# Shaping a nanobody against glutaredoxin

A tyrosine on a strand of glutaredoxin sits at the heart of this binding site, offering a partner both its aromatic ring and its backbone. Acidic loops and a helix lie around it. Our binder is a 124-residue nanobody.

Target sequence: MFRIYGKEGCGSCQKLIMVMELLGKEYDYLILGDDFTEDEFEEKFPNKTLLPQVEYDGKYIGNGNETVQYLKEHRIF

Starting nanobody: QVQLVESGGGLVQTGDSLRLSCAASGRTSTLIAMGWFRQAPGKERELVAAIRTSSGSTYYADFAKGRFTISRDNAKNMLYLRMSSLKPEDTAVYYCAATRRSSGPGSPSVYRYWGQGTQVTVSS

Modelled complex:
């Protein structure tokens, strides 16, 4: 299960969501202010400033671009 | 946050049609799927229909196929359920629901946001 940490109005988040939808991947889309706070984000992803940030089964994958690369390397395209 | 308010329920006769509406407000642009669920007295809440917000792809429970149509107006943030050929067994409280999860659209547990429900009663 992918968990995607983003916010409303995040263009990079929307681009990742479109990729996930195209590939038919299951995910949980978490929104800053609704699902997590800034403090919770910093605690979970220390020194990460970009959105989105992505986990798979609790394991850190990367930001939006790094997640697309991860999907490519695992022959998911 | 997201708020959902249903309307359009009521008392109708067997064979009638009825359209349910759900007004969504708040951070609606982040929603991945919306759906209609129903609950008859003494029964568990069950999927009627769901729609993915990006693609418009729809999913229907078997009892709804051919009789019910889910649709969404993105500009108005409205979700609709058109019900036709209504039967007494369709009597239930109908709930609008929404989620930011892509998996399990038929399970109530996937949906985070719920309306208060609207009663539909179909008399014989």
């Amino acid at each position: 299960m992918f968990r995607i940490y983003g916010k409303e109005g995040c263009g990079s988040c929307q681009k990742l969501i479109m990729v996930m939808e195209l590939l038919g991947k299951e995910y949980d889309y978490l929104i800053l202010g609704d699902d997590f706070t800034e403090d919770e984000f910093e605690e979970k992803f220390p020194n990460k400033t970009l959105l989105p940030q992505v986990e798979y089964d609790g394991k850190y994958i990367g930001n939006g671009n790094e997640t697309v690369q991860y999907l490519k390397e695992h022959r998911i395209f | 946050q997201v708020q959902l308010v249903e309307s359009g329920g009521g008392l109708v006769q067997t064979g009638d049609s009825l359209r349910l509406s759900c007004a969504a407000s708040g951070r609606t642009s982040t929603l991945i799927a919306m759906g209609w669920f129903r609950q008859a007295p003494g029964k568990e809440r069950e999927l009627v229909a769901a729609i993915r917000t990006s693609s418009g792809s729809t999913y229907y429970a078997d009892f709804a196929k051919g009789r019910f149509t889910i649709s969404r107006d993105n500009a108005k943030n409205m979700l609709y359920l058109r019900m036709s050929s209504l039967k007494p067994e369709d009597t239930a409280v109908y709930y609008c629901a929404a989620t930011r999860r892509s998996s399990g659209p038929g399970s109530p547990s996937v949906y985070r946001y719920w309306g208060q429900g609207t009663q539909v009663t179909v008399s014989s």

Every structure and outcome here comes from a structural model, so treat each as plausible but untested. Residues are numbered sequentially along each chain, not by an antibody scheme.

At the start, the nanobody's CDR3 loop runs along the target strand carrying that tyrosine, Y29, and reaches target D28, D34 and D35. CDR1 touches the same strand and target E8, while R52 in CDR2 pairs with target E21. Each step swaps nanobody residues in the running best and is judged against it.

## T30S and I32P

What happens when CDR1 trades a threonine for serine and an isoleucine for proline? The result is a poorer predicted binder, so the starting design stays.

T30 rests against target E8 and I31, whereas S30 turns to target Q14 and Y29. I32 lies against target I17, Y27 and Y29, of which proline keeps only Y27. Binder R100 also loses its salt bridges to target D34 and D35. New contacts from binder R101 and R112 apparently do not compensate, though neither swap can be blamed alone.

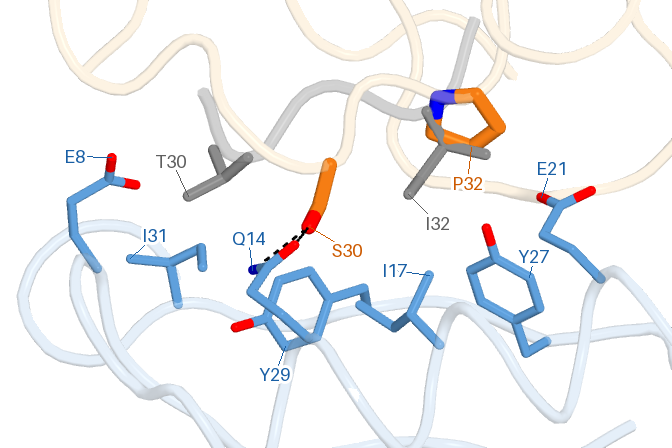
T30S and I32P near target E8, Q14, I17, Y27, Y29 and I31, with old side chains gray, new ones orange and target residues blue. In every panel, a dashed line is a polar contact in that particular model; the text follows the consensus of the predictions, so the two can differ.

## M34L and S55L

How does the design fare with leucines at position 34 in CDR1 and position 55 in CDR2? By the model it is more likely to bind, and both swaps join the running best.

Position 34 has no lasting contact with the target before or after. S55 has none either, but L55 leans on E21 and L22 of the target helix. Covering that surface may help, although the paired swaps leave the credit unsettled.

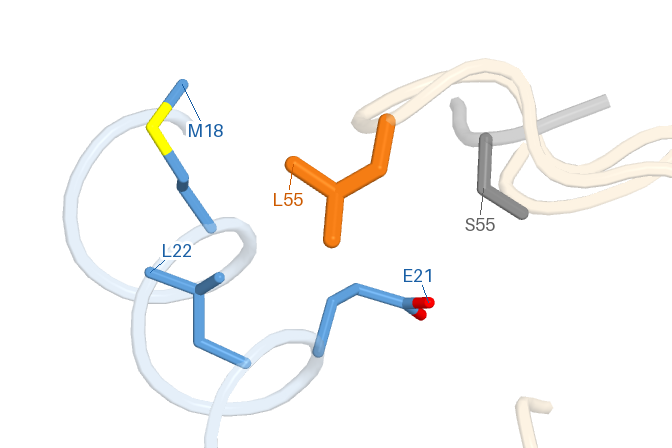
S55L beside target M18, E21 and L22.

## S29T

Does an extra methyl group at position 29 of CDR1 matter? Predicted binding is about the same, and S29 stays. Serine and threonine both merely graze target E8 and Q14, so the methyl probably has little to act on.

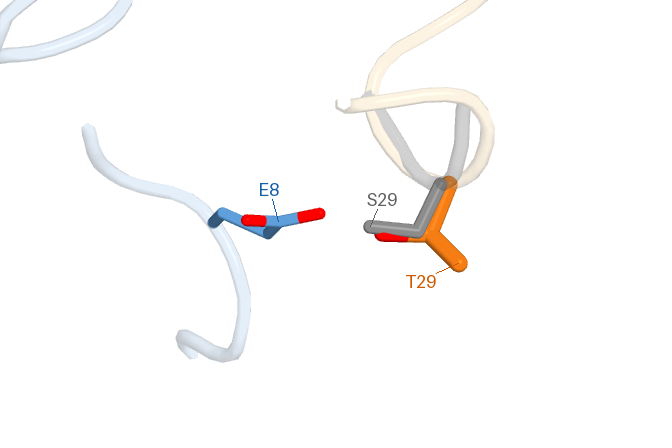
S29T near target E8.

## R100T

What if a long, charged arginine in CDR3 becomes a short threonine? This makes a far poorer predicted binder, and the swap is dropped.

R100 lies across target Y29 and I31 and forms salt bridges with target D34 and D35. Threonine keeps the hydrogen bonding to the target Y29 backbone but loses the packing and charge pairing. Backbone bonding alone seems insufficient here.

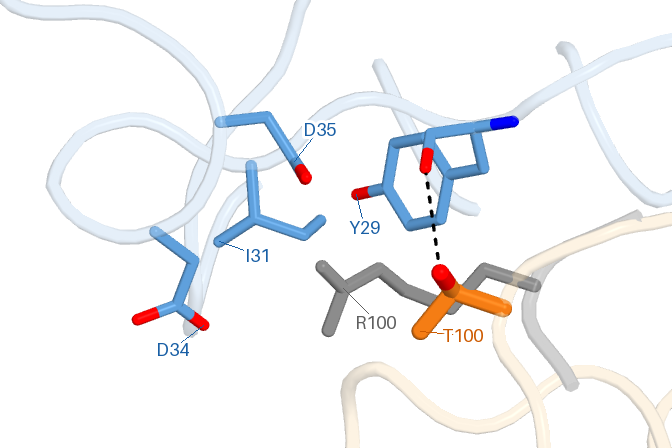
R100T with target Y29, I31, D34 and D35.

## P105I

Further along CDR3, what comes of replacing proline with isoleucine? The nanobody becomes far more likely to bind, by the model, and I105 is carried forward.

Neither residue steadily touches the target. Elsewhere, binder L55 gains contact with target M18, and binder R100 loses a hydrogen bond to the target Y29 backbone. These small shifts do not explain so large a gain. Removing proline's ring may let the loop settle differently.

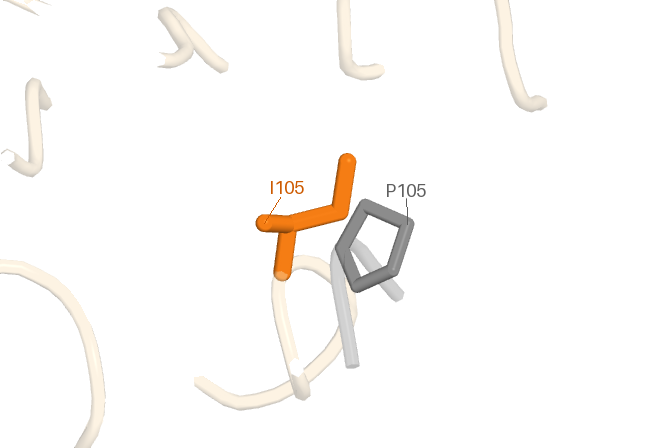
P105I, with no target residue close enough to be drawn.

## R100F and S102A

Suppose CDR3 takes phenylalanine at 100 and alanine at 102: what follows? The design is a far poorer predicted binder, and neither swap is kept.

Beforehand, R100 reaches target D34 and D35, while S102 hydrogen-bonds to the target Y27 backbone. Afterward, the model cannot place the nanobody reliably, so there are no new contacts to read. The lost charge, the lost hydroxyl or both could be responsible.

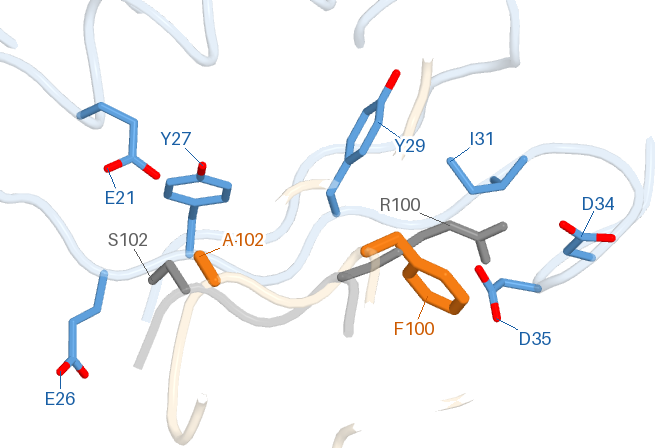
R100F and S102A with target E26, Y27, Y29, I31, D34 and D35.

## S107N

What does asparagine do in place of serine at position 107 of CDR3? The modelled chance of binding hardly moves, so S107 remains. Neither side chain holds on to the target, and binder L55 slips away from target M18 at no evident cost.

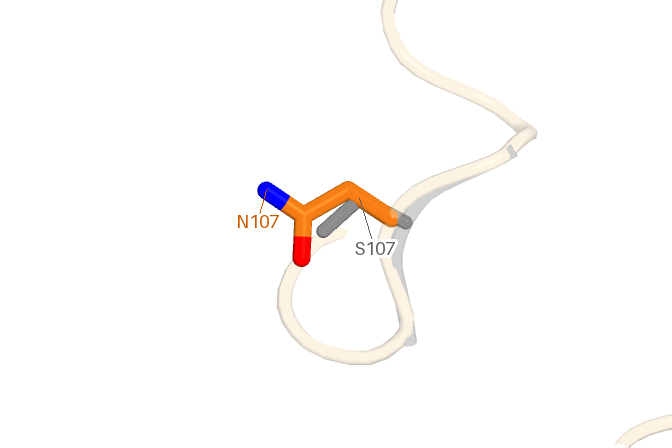
S107N, with no target residue near enough to show.

## T30S

How does the CDR1 serine swap behave on its own? By the model, the design is far less likely to bind, and T30 stays.

Threonine sits against target E8 and I31. Serine touches target Y29 and I31 and hydrogen-bonds to target E8, as binder T28 and S29 now do too. However, binder R27 loses a salt bridge to target E8, and binder R100 stops packing against target Y29. Threonine's methyl may hold the loop in an arrangement that suits its neighbors. Added hydrogen bonds need not mean a better interface.

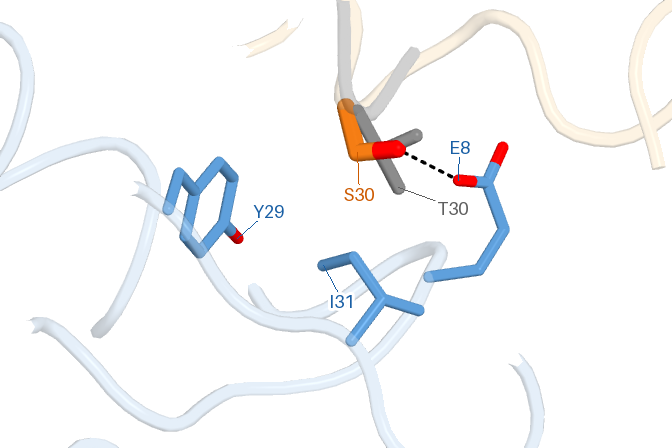
T30S among target E8, Y29 and I31.

## L34M

What if position 34 in CDR1 returns to methionine? It is about as good a predicted binder, and the running best keeps L34. Neither residue makes steady contact with the target. This hints that S55L mattered more in the earlier pair, though the design has since changed at position 105.

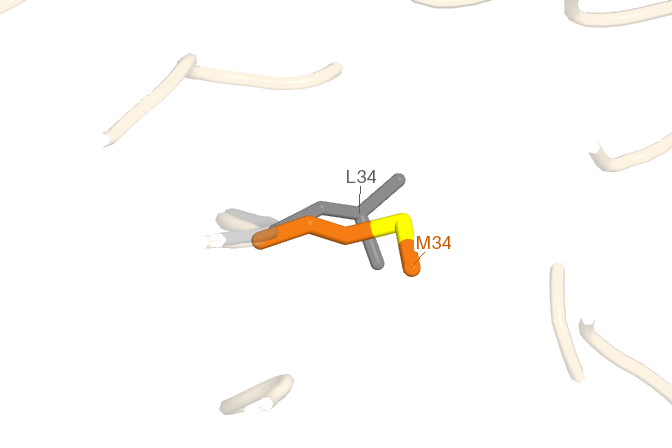
L34M, with no target residue within drawing range.

## A33I

Next door in CDR1, what is the effect of enlarging alanine to isoleucine? A better predicted binder emerges and becomes the running best.

Position 33 has no stable target contact in either form. Binder Q1 settles against target D34, while binder R27 gives up its salt bridge to target E8 and its hydrogen bond to the target L32 backbone. The contacts do not account for the gain, which might come from packing within the nanobody.

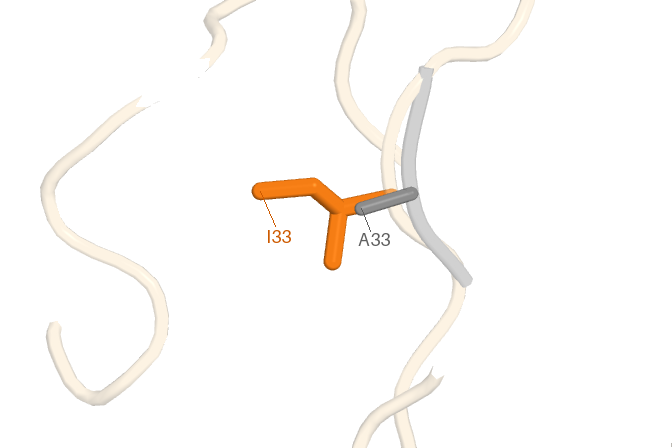
A33I, with no target residue close enough to appear.

## I32L

Does it matter where the side chain branches at position 32 of CDR1? With leucine, the model finds binding less likely, so I32 is retained.

Both isomers touch target Y27 and Y29, but only isoleucine also reaches target I17. A hydrogen bond appears between binder S54 and target E21 without making up the difference. Isoleucine's shape seems to suit this hydrophobic patch better.

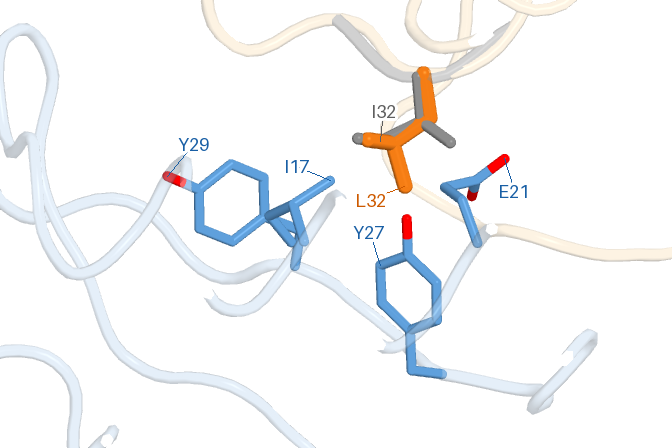
I32L with target I17, E21, Y27 and Y29.

## L55W

How does a bulky tryptophan fare at position 55 in CDR2? Predicted binding stays roughly level, and L55 remains.

Leucine touches target E21 and L22, while tryptophan shifts to target M18. Binder S54, R101 and S102 gain contacts, and binder I32 loses target I17. The changes may offset one another, and losing that I17 contact is evidently not always costly.

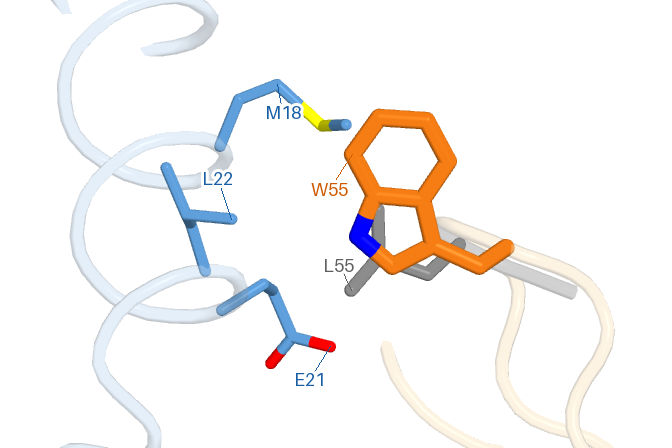
L55W beside target M18, E21 and L22.

## S102T and S103G

What happens when adjacent CDR3 serines become threonine and glycine? The pair gives a poorer predicted binder, so both serines stay.

T102 preserves serine's hydrogen bonding and packing with target Y27. S103 rests on target E26, which glycine only brushes. Binder Q1 and I32 lose some packing, while binder R27 and R101 gain contacts. Glycine may loosen the loop or threonine may crowd it, but this step cannot separate the two.

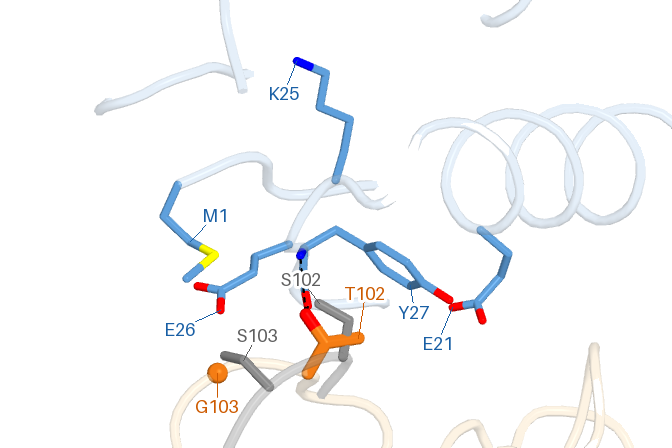
S102T and S103G near target K25, E26 and Y27.

## R100N and R101T

What if neighboring CDR3 arginines give way to asparagine and threonine? The model makes this design far less likely to bind, and the arginines are kept.

N100 retains only the backbone pairing with target Y29, giving up the packing and the salt bridges to target D34 and D35. T101 hydrogen-bonds to target D28 and the target Y27 backbone, replacing R101's salt bridge to D28. Short neutral groups probably match this acidic surface less well, though each swap's share is unknown.

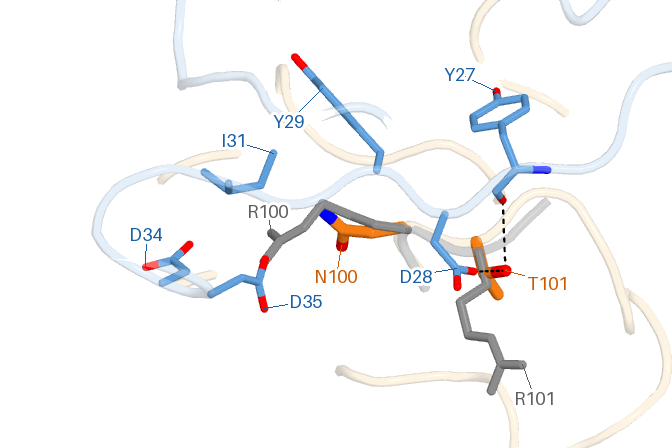
R100N and R101T with target Y27, D28, Y29, I31, D34 and D35.

## T30I

How does CDR1 respond to a larger, nonpolar residue at position 30? Isoleucine yields a far poorer predicted binder, and threonine stays.

I30 touches target E8 and I31 just as T30 does. Elsewhere, binder R100 loses its backbone hydrogen bond with target Y29, and binder R27 trades packing against target D34 for a salt bridge to target E8. Serine and isoleucine both disturb R100, which suggests that threonine's particular size and shape help CDR3 sit against the strand.

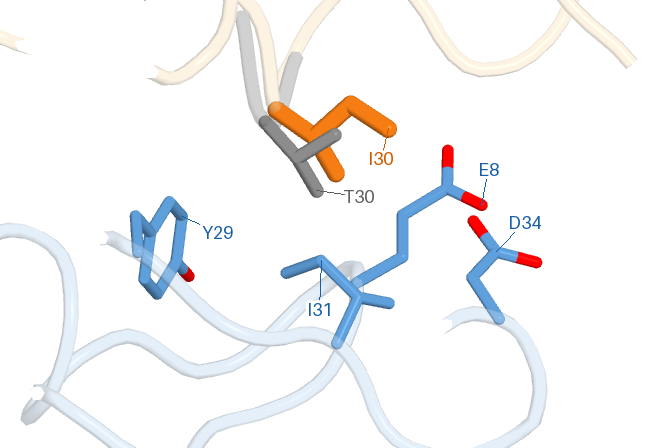
T30I among target E8, Y29, I31 and D34.

## L55D

What does a negative charge do at position 55 of CDR2? By the model, binding is about as likely as before, and the running best keeps leucine.

Aspartate abandons leucine's contacts with target E21 and L22. Binder S29, T30 and S54 gain contacts, while binder I32 loses target I17 and binder R101 loses its salt bridge to target D28. Leucine's hold on the helix therefore looks dispensable, and it is an incomplete explanation for the earlier gain.

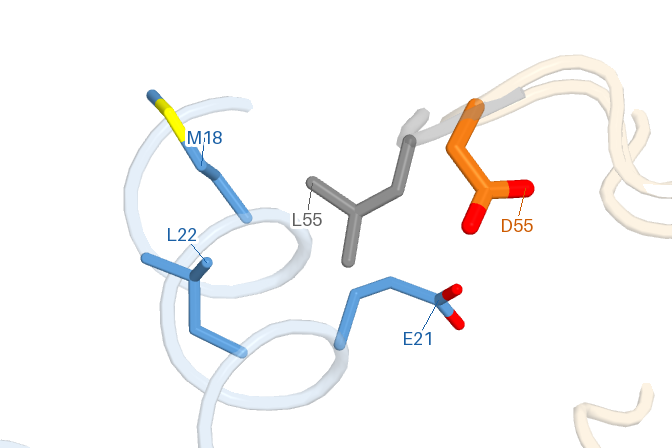
L55D beside target M18, E21 and L22.

## R100P

What comes of putting proline at position 100 in CDR3? The nanobody is a far poorer predicted binder, and the swap is discarded.

Proline only skims target Y29 and I31. It has no backbone NH to donate to the target strand and no charge for target D34 and D35, and arginine's backbone pairing and salt bridges both vanish. New hydrogen bonds from CDR1 apparently cannot replace them.

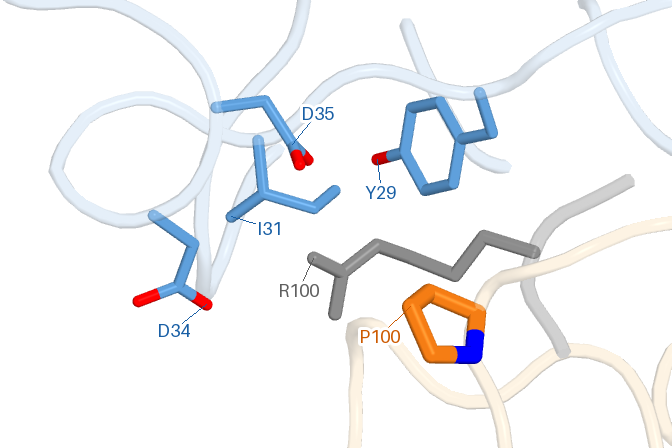
R100P with target Y29, I31, D34 and D35.

## R52N and R100K

How does the design do with asparagine at 52 in CDR2 and lysine at 100 in CDR3? It is far less likely to bind, by the model, so both arginines remain.

In the running best, R52 forms a salt bridge with target E21, and R100 does so with target D34 and D35. The variant has no trustworthy placement on the target. Lysine keeps the charge but lacks arginine's broad hydrogen-bonding tip, while asparagine removes a charge outright. Either could contribute.

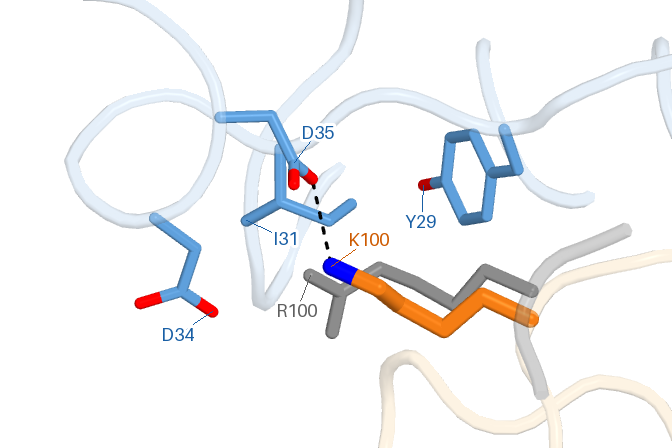
R100K with target Y29, I31, D34 and D35.

## What this target wants

The overall best design carries A33I, M34L, S55L and P105I. It is a far better predicted binder than the start, and its interface is modelled with confidence.

Final nanobody: QVQLVESGGGLVQTGDSLRLSCAASGRTSTLIILGWFRQAPGKERELVAAIRTSLGSTYYADFAKGRFTISRDNAKNMLYLRMSSLKPEDTAVYYCAATRRSSGIGSPSVYRYWGQGTQVTVSS

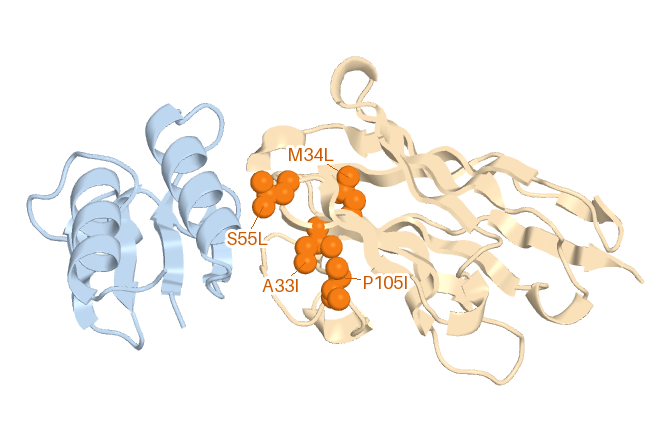
The final complex, with the target pale blue, the binder pale orange and side chains that differ from the start as orange spheres.

The predictions favor a CDR3 that pairs its backbone with target Y27 and Y29 and brings positive charge to the nearby acids. Binder R100 is central, laying its long side chain across target Y29 and I31 and reaching target D34 and D35. Every design that replaces it, alone or with another swap, fares far worse. Binder R27, R52, R101 and R112 add salt bridges, and serines at 102 and 103 fit along the strand, although none of these is tested alone.

In CDR1, the predictions favor an exact fit: threonine at 30 against target E8 and I31, and isoleucine at 32 against target I17, Y27 and Y29. Even close chemical relatives are best avoided there. Binder positions 29, 34, 55 and 107 are more forgiving of the swaps tried. Isoleucines at 33 and 105 are favored without steadily touching the target, perhaps because they shape the loops that do.